The target is a type II toxin-antitoxin system death-on-curing family toxin from Brucella pituitosa, or possibly one domain of it.

Target sequence: MLLNAIHGLWLNLQNSFNWLASRDVCEINQHVVKTSGEPYSLLDIGKLEGALSRPYSEWAYNSEENVVVLGVEYMVSIAGAHAFMQGNKRTGFIAGRTFMQFHGYDFHVPDTEETAKIFTGVIAHKLDFAAFYTHLEQHIVQIDE

Starting minibinder sequence: MRPVDQIAETKRQLVELSGDEEAARLYEAMRGHLEAFERSGDFEEFARFFRLNLEIGERLARQ

Computed backbone of the complex, before any changes:
């Protein structure tokens, strides 16, 4: 009884969100590069795992519970980690969007050229994370409510 | 209390109640990686903490 109650509490804490697994992101990259005719290659699993841990760490250390913020963290961290040979930016963008969708949020794609410029600027450390978050947040829609 | 502190303390209690000596060794390694991350900011250390936390959970679930 006590052990089961403690297990239940731990499971609730650990499963606060549907966190992306490395396999999910690898499947996204495989699709992205196949669609563009580029080869699939995972260059560094450690860099991918490090990138996936960043949104989790924002929740774990700073109690970040904003799904859109966590989704953008996935986008920037995966795109910037360069764990794949090709398709890192598109993979990161799709992965973060997928995380948002799992949790009831999506967005209408704004001006594609402007979105890409801001995203690239954040990855290159020329713009703050907040610039991309603010850009996407203006277009957020709630799914199924 | 931060969710990372709650996770670590709850896992410690589960490992202690289990009496599983291997889970206890895995827990000490997990703590070591978490502490190394807090000293260095190296996210590969945090990723190791994350993987060990899952491994311990899977091990205890098999009991």
């Amino acid at each position: 009884m006590l052990l089961n109650a403690i297990h239940g509490l731990w499971l609730n804490l650990q499963n606060s969100f549907n966190w992306l697994a490395s396999r999910d992101v690898c499947e996204i990259n495989q699709h992205v590069v196949k669609t563009s005719g580029e080869p699939y290659s995972l260059l560094d699993i450690g860099k991918l795992e490090g990138a996936l841990s960043r949104p989790y760490s924002e929740w774990a250390y700073n109690s970040e519970e904003n799904v859109v913020v966590l989704g953008v963290e996935y986008m920037v961290s995966i795109a910037g980690a360069h764990a794949f040979m090709q398709g890192n930016k598109r993979t990161g963008f799709i992965a973060g969007r997928t995380f948002m969708q799992f949790h009831g949020y999506d967005f209408h794609v704004p001006d594609t050229e402007e979105t890409a410029k801001i995203f690239t600027g954040v990855i290159a450390h020329k713009l703050d994370f907040a610039a991309f978050y603010t850009h996407l947040e203006q277009h957020i829609v709630q799914i199924d409510e | 209390m931060r969710p990372v502190d709650q996770i670590a303390e709850t896992k410690r209690q589960l490992v202690e109640l289990s009496g599983d000596e291997e889970a206890a060794r895995l827990y000490e390694a997990m703590r070591g990686h978490l502490e190394a991350f807090e000293r260095s900011g190296d996210f590969e250390e945090f990723a190791r903490f994350f993987r060990l936390n899952l491994e311990i959970g899977e091990r205890l679930a098999r009991q």

All structures and binding effects described here come from computation, and none has been measured.

## Mutant 1: I7N

The starting design is our first reference. The model cannot place it confidently on the target, so Ile7, in the binder's first helix, has no dependable contacts. I7N replaces this hydrophobic side chain with a polar amide.

Predicted binding is weaker. The mutant's placement is uncertain too, leaving no contacts to explain the loss, and the mutation is dropped.

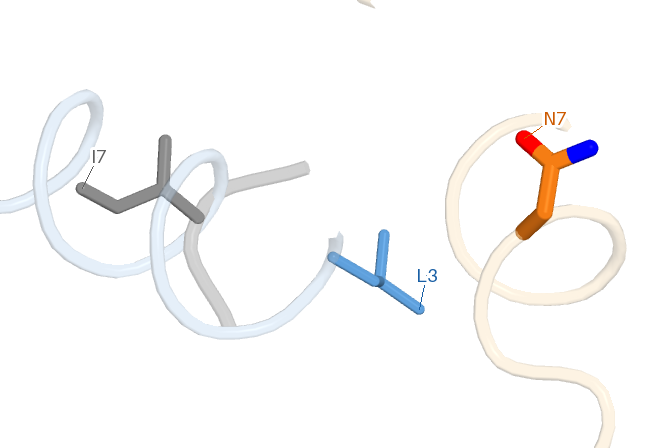
I7N near target Leu3, with the old binder laid onto the new pose; the old side chain is gray, the new one orange and the target's residues blue. Only one of the repeated predictions is pictured each time, with dashes for its possible hydrogen bonds; the text counts only contacts that most of the models share.

## Mutant 2: R51M

R51M removes a positive charge from the binder's third helix while keeping a long, flexible side chain. Arg51 has no established partner in the reference.

The modelled interaction is essentially unchanged. The binder still lacks a reliable position, and Arg51 stays.

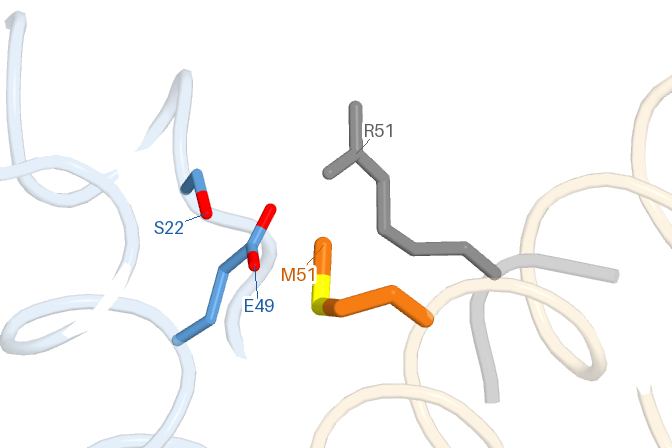
R51M, with target Ser22 and Glu49.

## Mutant 3: T10R, F46Y, F50I

T10R puts a long, charged side chain in the first helix. In the third, F46Y adds a hydroxyl and F50I trades a ring for a branched chain. None of the old residues has trustworthy target contacts.

Together they give a predicted loss. With the docking still unresolved, no single mutation can be blamed, and all are discarded.

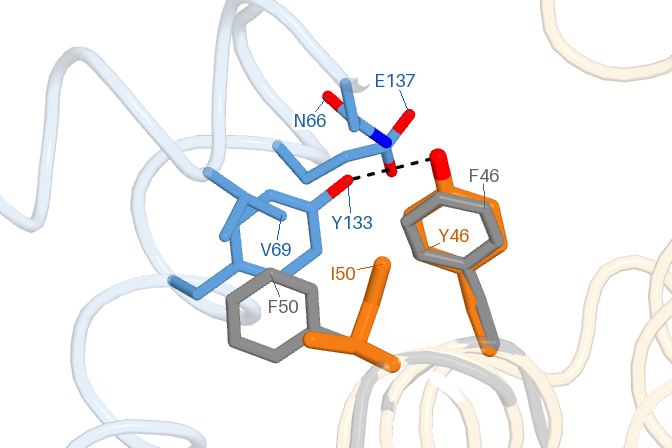
F46Y and F50I with target Asn66, Val69, Tyr133 and Glu137, the old binder laid onto the new pose.

## Mutant 4: R51E

R51E reverses the charge at binder position 51, where the arginine's contacts remain undefined.

The modelled interaction gets weaker, and the reference stands. Since neutral methionine was tolerated, adding negative charge may matter more than losing positive charge, though no reliable complex backs this up.

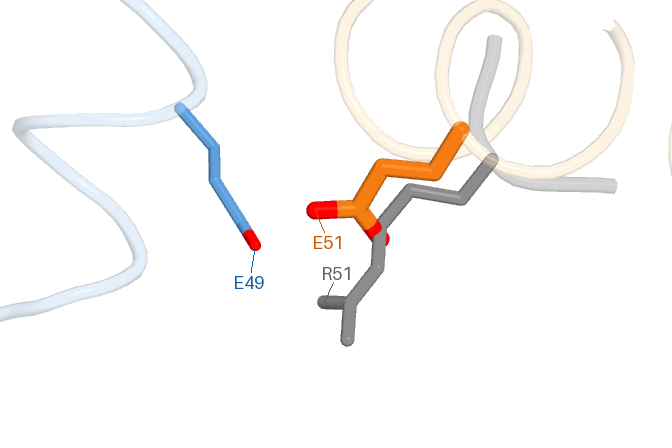
R51E, with target Glu49.

## Mutant 5: L34V

Leu34 sits in the binder's second helix, with no known target partner. L34V makes it shorter and branched closer to the backbone.

Predicted binding stays about level. The mutant finds no convincing placement either, so the leucine is retained.

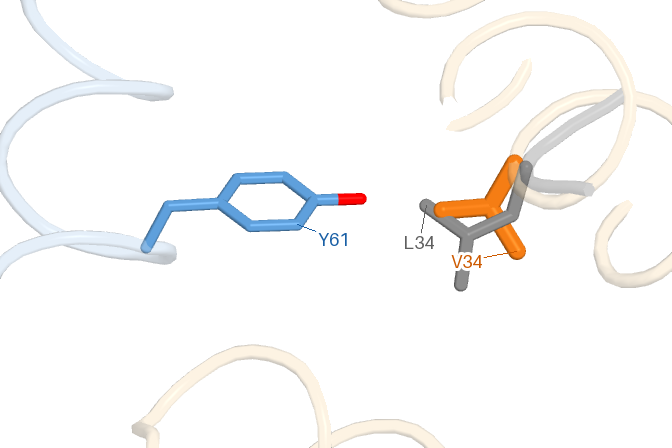
L34V, with target Tyr61.

## Mutant 6: R51F

R51F offers an aromatic ring in place of binder Arg51, still without a defined partner.

There is no appreciable predicted change, and the binding geometry remains uncertain. Like methionine, phenylalanine suggests that an uncharged side chain is tolerated here but brings no advantage. It is not adopted.

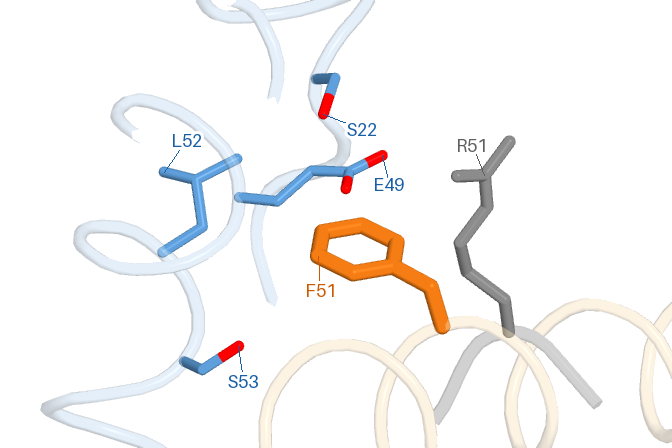
R51F, with target Ser22, Glu49, Leu52 and Ser53.

## Mutant 7: L14R, L17V, R51F

L14R adds a charge to the binder's first helix, L17V shortens a nearby leucine, and R51F returns. No contacts can be assigned to the original residues.

This combination is predicted to diminish binding and is set aside. R51F made little difference alone, which casts suspicion on replacing the leucines, but there is no dependable structure to show why.

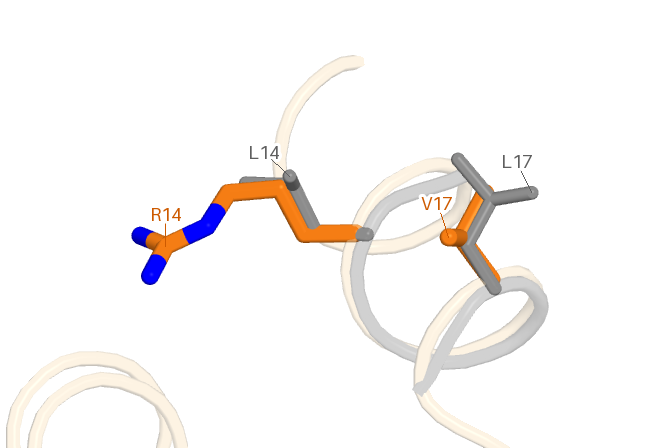
L14R and L17V, with the old binder laid onto the new pose and no target residue close enough to draw.

## Mutant 8: R2F

R2F swaps charge for an aromatic ring in the loop at the binder's N-terminus, where Arg2 has no settled contacts.

The result is a predicted loss, unexplained by a complex that is again uncertain. The starting design remains the reference.

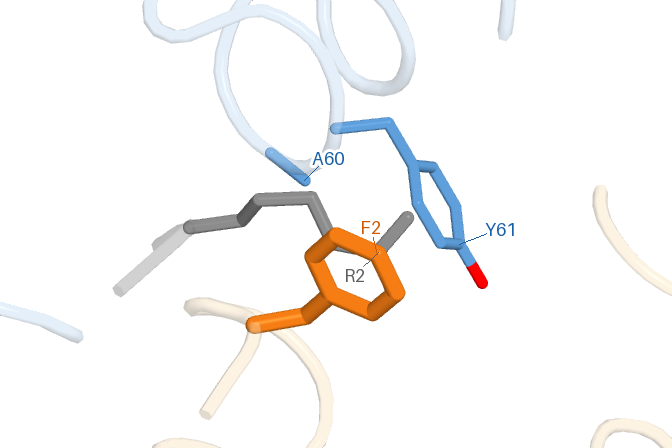
R2F, with target Ala60 and Tyr61.

## Mutant 9: T10L

Binder Thr10 is a small, polar residue in the first helix, with no identifiable partner. T10L makes it larger and fully hydrophobic.

The predicted gain is large, and the binder now docks confidently. Leu10 packs against Leu9 and Trp10 on a target helix. These nonpolar side chains probably suit leucine better than threonine's hydroxyl, and leucine also favors helix formation more. This mutant becomes the reference.

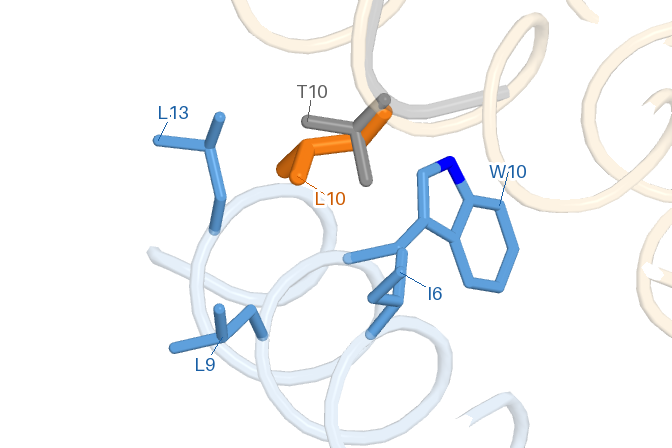
T10L, with target Ile6, Leu9, Trp10 and Leu13.

## Mutant 10: L14M, F43H, Q63L

L14M changes a binder leucine that rests on target Leu3, Ile6 and His7. F43H changes a third-helix phenylalanine that lies against target Gly50, Ser53, Arg54 and Ser57, with a backbone hydrogen bond to Ser53. Q63L alters the binder's last residue, which has no persistent target contact.

Predicted binding is stronger, and all three are carried forward. Met14 keeps the leucine's partners and also reaches target Trp10. His43 preserves most of the ring's packing and the bond to Ser53, and now hydrogen bonds to Ser57. Leu63 makes no lasting contact.

Elsewhere, binder Leu10 picks up target Ile6 and binder Gly57 forms a backbone hydrogen bond with target His7, while binder Ile7 leaves target Trp10 and Gln14. Methionine's reach and histidine's polar ring are both plausible contributors, but their effects cannot be separated.

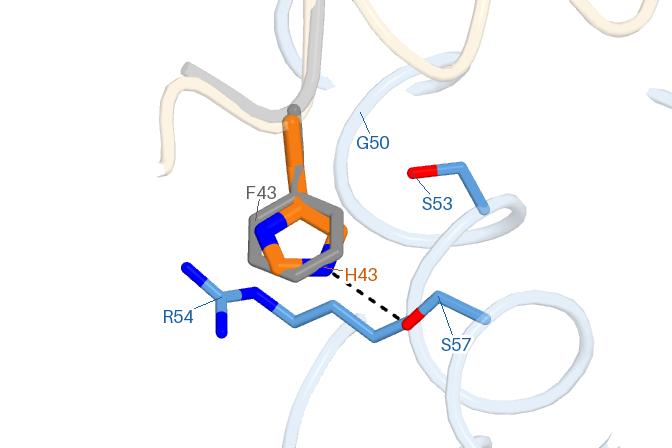
F43H, with target Gly50, Ser53, Arg54 and Ser57.

## Mutant 11: L10V, M14L, H43F

L10V shortens the binder leucine touching target Ile6, Leu9 and Trp10. M14L reverts the methionine spanning target Leu3, Ile6, His7 and Trp10, and H43F reverts the histidine bonded to target Ser53 and Ser57.

The modelled interaction gets much weaker. Val10 touches only Leu9, Leu14 keeps just Ile6 and Trp10, and Phe43 loses the Ser57 bond. Binder Gln13 also parts from target Ile6, and binder Asn53 from target Trp10. Thinner coverage of the hydrophobic patch probably contributes, although no mutation is isolated. The reference is kept.

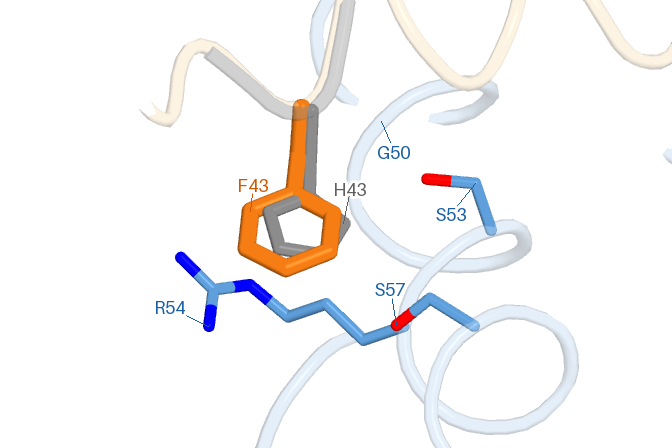
H43F, with target Gly50, Ser53, Arg54 and Ser57.

## Mutant 12: N53S

Binder Asn53, in the third helix, hydrogen bonds to target Trp10 and Gln14 and also packs against the tryptophan. N53S keeps the position polar but shortens it.

This single mutation brings a large predicted loss. The new serine only grazes those residues. It seems too short to replace an amide that can donate and accept hydrogen bonds farther from the helix, so Asn53 stays.

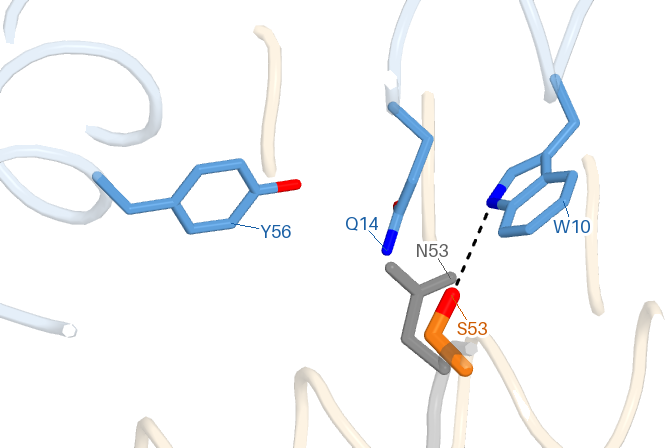
N53S, with target Trp10, Gln14 and Tyr56.

## Mutant 13: F46M, F50H, N53S

F46M removes a binder ring nestled against target Ser53, Tyr56, Ser57 and Tyr61. F50H puts a polar ring where phenylalanine meets target Tyr56. N53S again replaces the amide bonded to target Trp10 and Gln14.

Predicted binding is far weaker, and the model can no longer place the binder with confidence. Disrupted aromatic packing may play a part, but N53S was costly by itself, so the phenylalanines' share is unknown. None of these mutations is kept.

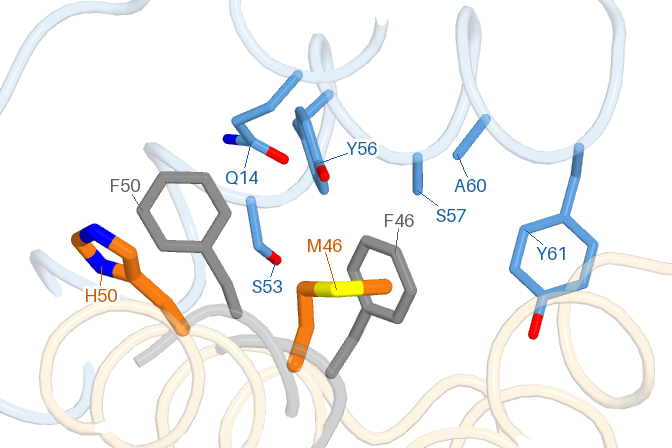
F46M and F50H with target Gln14, Ser53, Tyr56, Ser57, Ala60 and Tyr61, the mutant laid onto the reference's pose.

## Mutant 14: H43F, N53S, L54D

H43F replaces the binder histidine bonded to target Ser53 and Ser57, and N53S the asparagine bonded to target Trp10 and Gln14. L54D puts a negative charge where leucine covers that same Trp10 and Gln14.

The set is predicted to diminish binding, though less severely than N53S alone, and the reference holds. Phe43 lacks the Ser57 bond, Asp54 hardly reaches Trp10, and binder Gly57 loses its bond to target His7. However, the binder's new serine does hydrogen bond to Trp10 this time, and binder Phe50 gains contact with target Gln14. These adjustments may soften the loss, with serine replacing only part of what asparagine does.

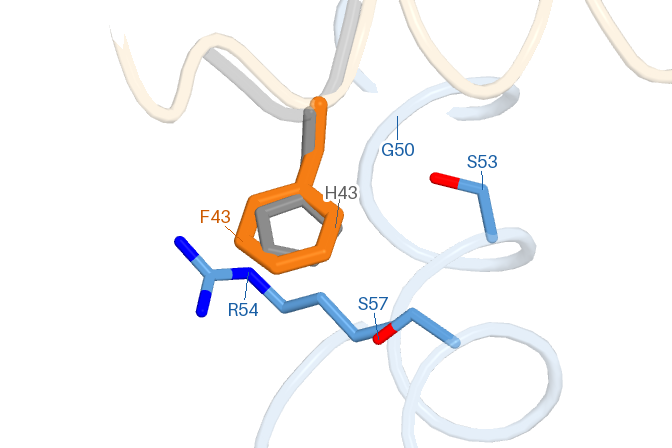
H43F, with target Gly50, Ser53, Arg54 and Ser57.

## Mutant 15: K11L

Binder Lys11, in the first helix, lies against target Trp10. K11L exchanges its charged side chain for a compact hydrophobic one.

The mutation is predicted to boost binding and joins the reference. Leu11 touches the same tryptophan, so the likely benefit is a better nonpolar match to its ring. Small shifts may help too: binder Ala61 now meets target His7, and binder Asn53 adds a hydrogen bond to target Tyr56. The asparagine no longer packs on Trp10 but stays hydrogen bonded to it.

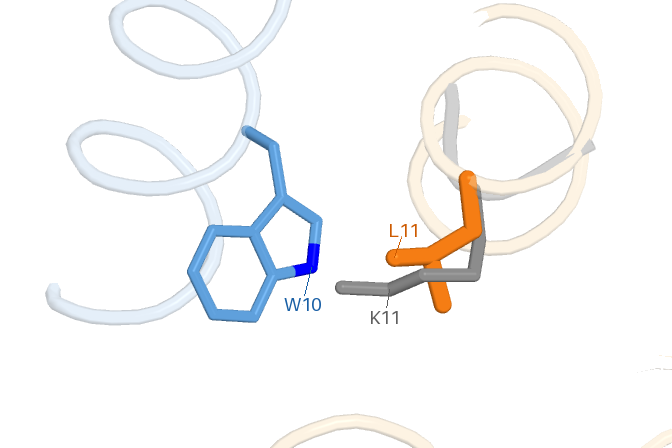
K11L, with target Trp10.

## Mutant 16: Q13R

Binder Gln13, also in the first helix, leans on target Ile6. Q13R makes it longer and positively charged.

The modelled interaction gets weaker, so Gln13 stays. Arginine touches the same isoleucine, and the contacts alone do not explain the loss. A charge may simply be unwelcome beside this hydrophobic patch.

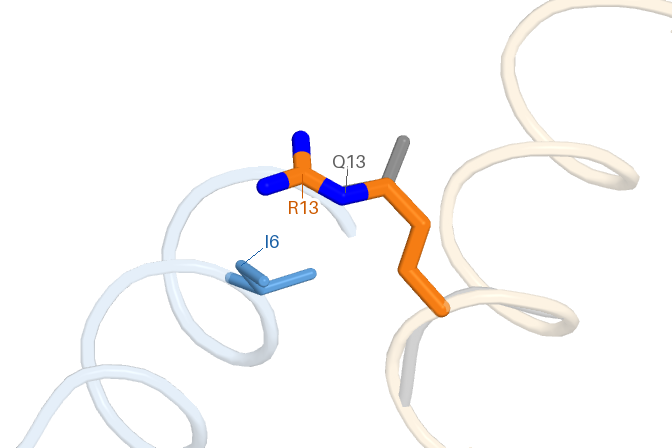
Q13R, with target Ile6.

## What this target wants

The best design is mutant 15, which carries T10L, K11L, L14M, F43H and Q63L. Its modelled interface is confident, and its predicted binding is far stronger than the starting design's.

Final sequence: MRPVDQIAELLRQMVELSGDEEAARLYEAMRGHLEAFERSGDHEEFARFFRLNLEIGERLARL

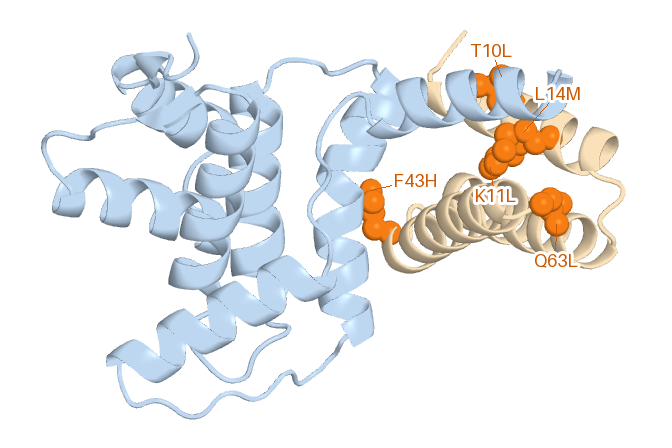
The whole final complex, with the target pale blue, the binder pale orange and side chains that differ from the start as orange spheres.

The predictions favor hydrophobic side chains along the target helix bearing Leu3, Ile6, Leu9 and Trp10. Leucines at binder positions 10 and 11 have the clearest support, each giving a predicted gain alone. Binder Met14 and Leu54 add to the cover around target Trp10, though neither was tested in isolation.

Polar partners call for polar side chains with enough reach. The strongest case is binder Asn53, which hydrogen bonds to target Trp10, Gln14 and Tyr56. On the other target helix, binder His43 bonds to Ser53 and Ser57, while binder Phe46 and Phe50 pack against Tyr56. Those three rings fit the modelled site, but were only ever changed alongside other mutations.

The predictions argue against shortening binder Asn53 to serine, shrinking Leu10, or placing positive charge at binder positions 11 and 13 beside the hydrophobic patch. They also disfavor glutamate at binder position 51, where the final design's arginine forms a salt bridge with target Glu49.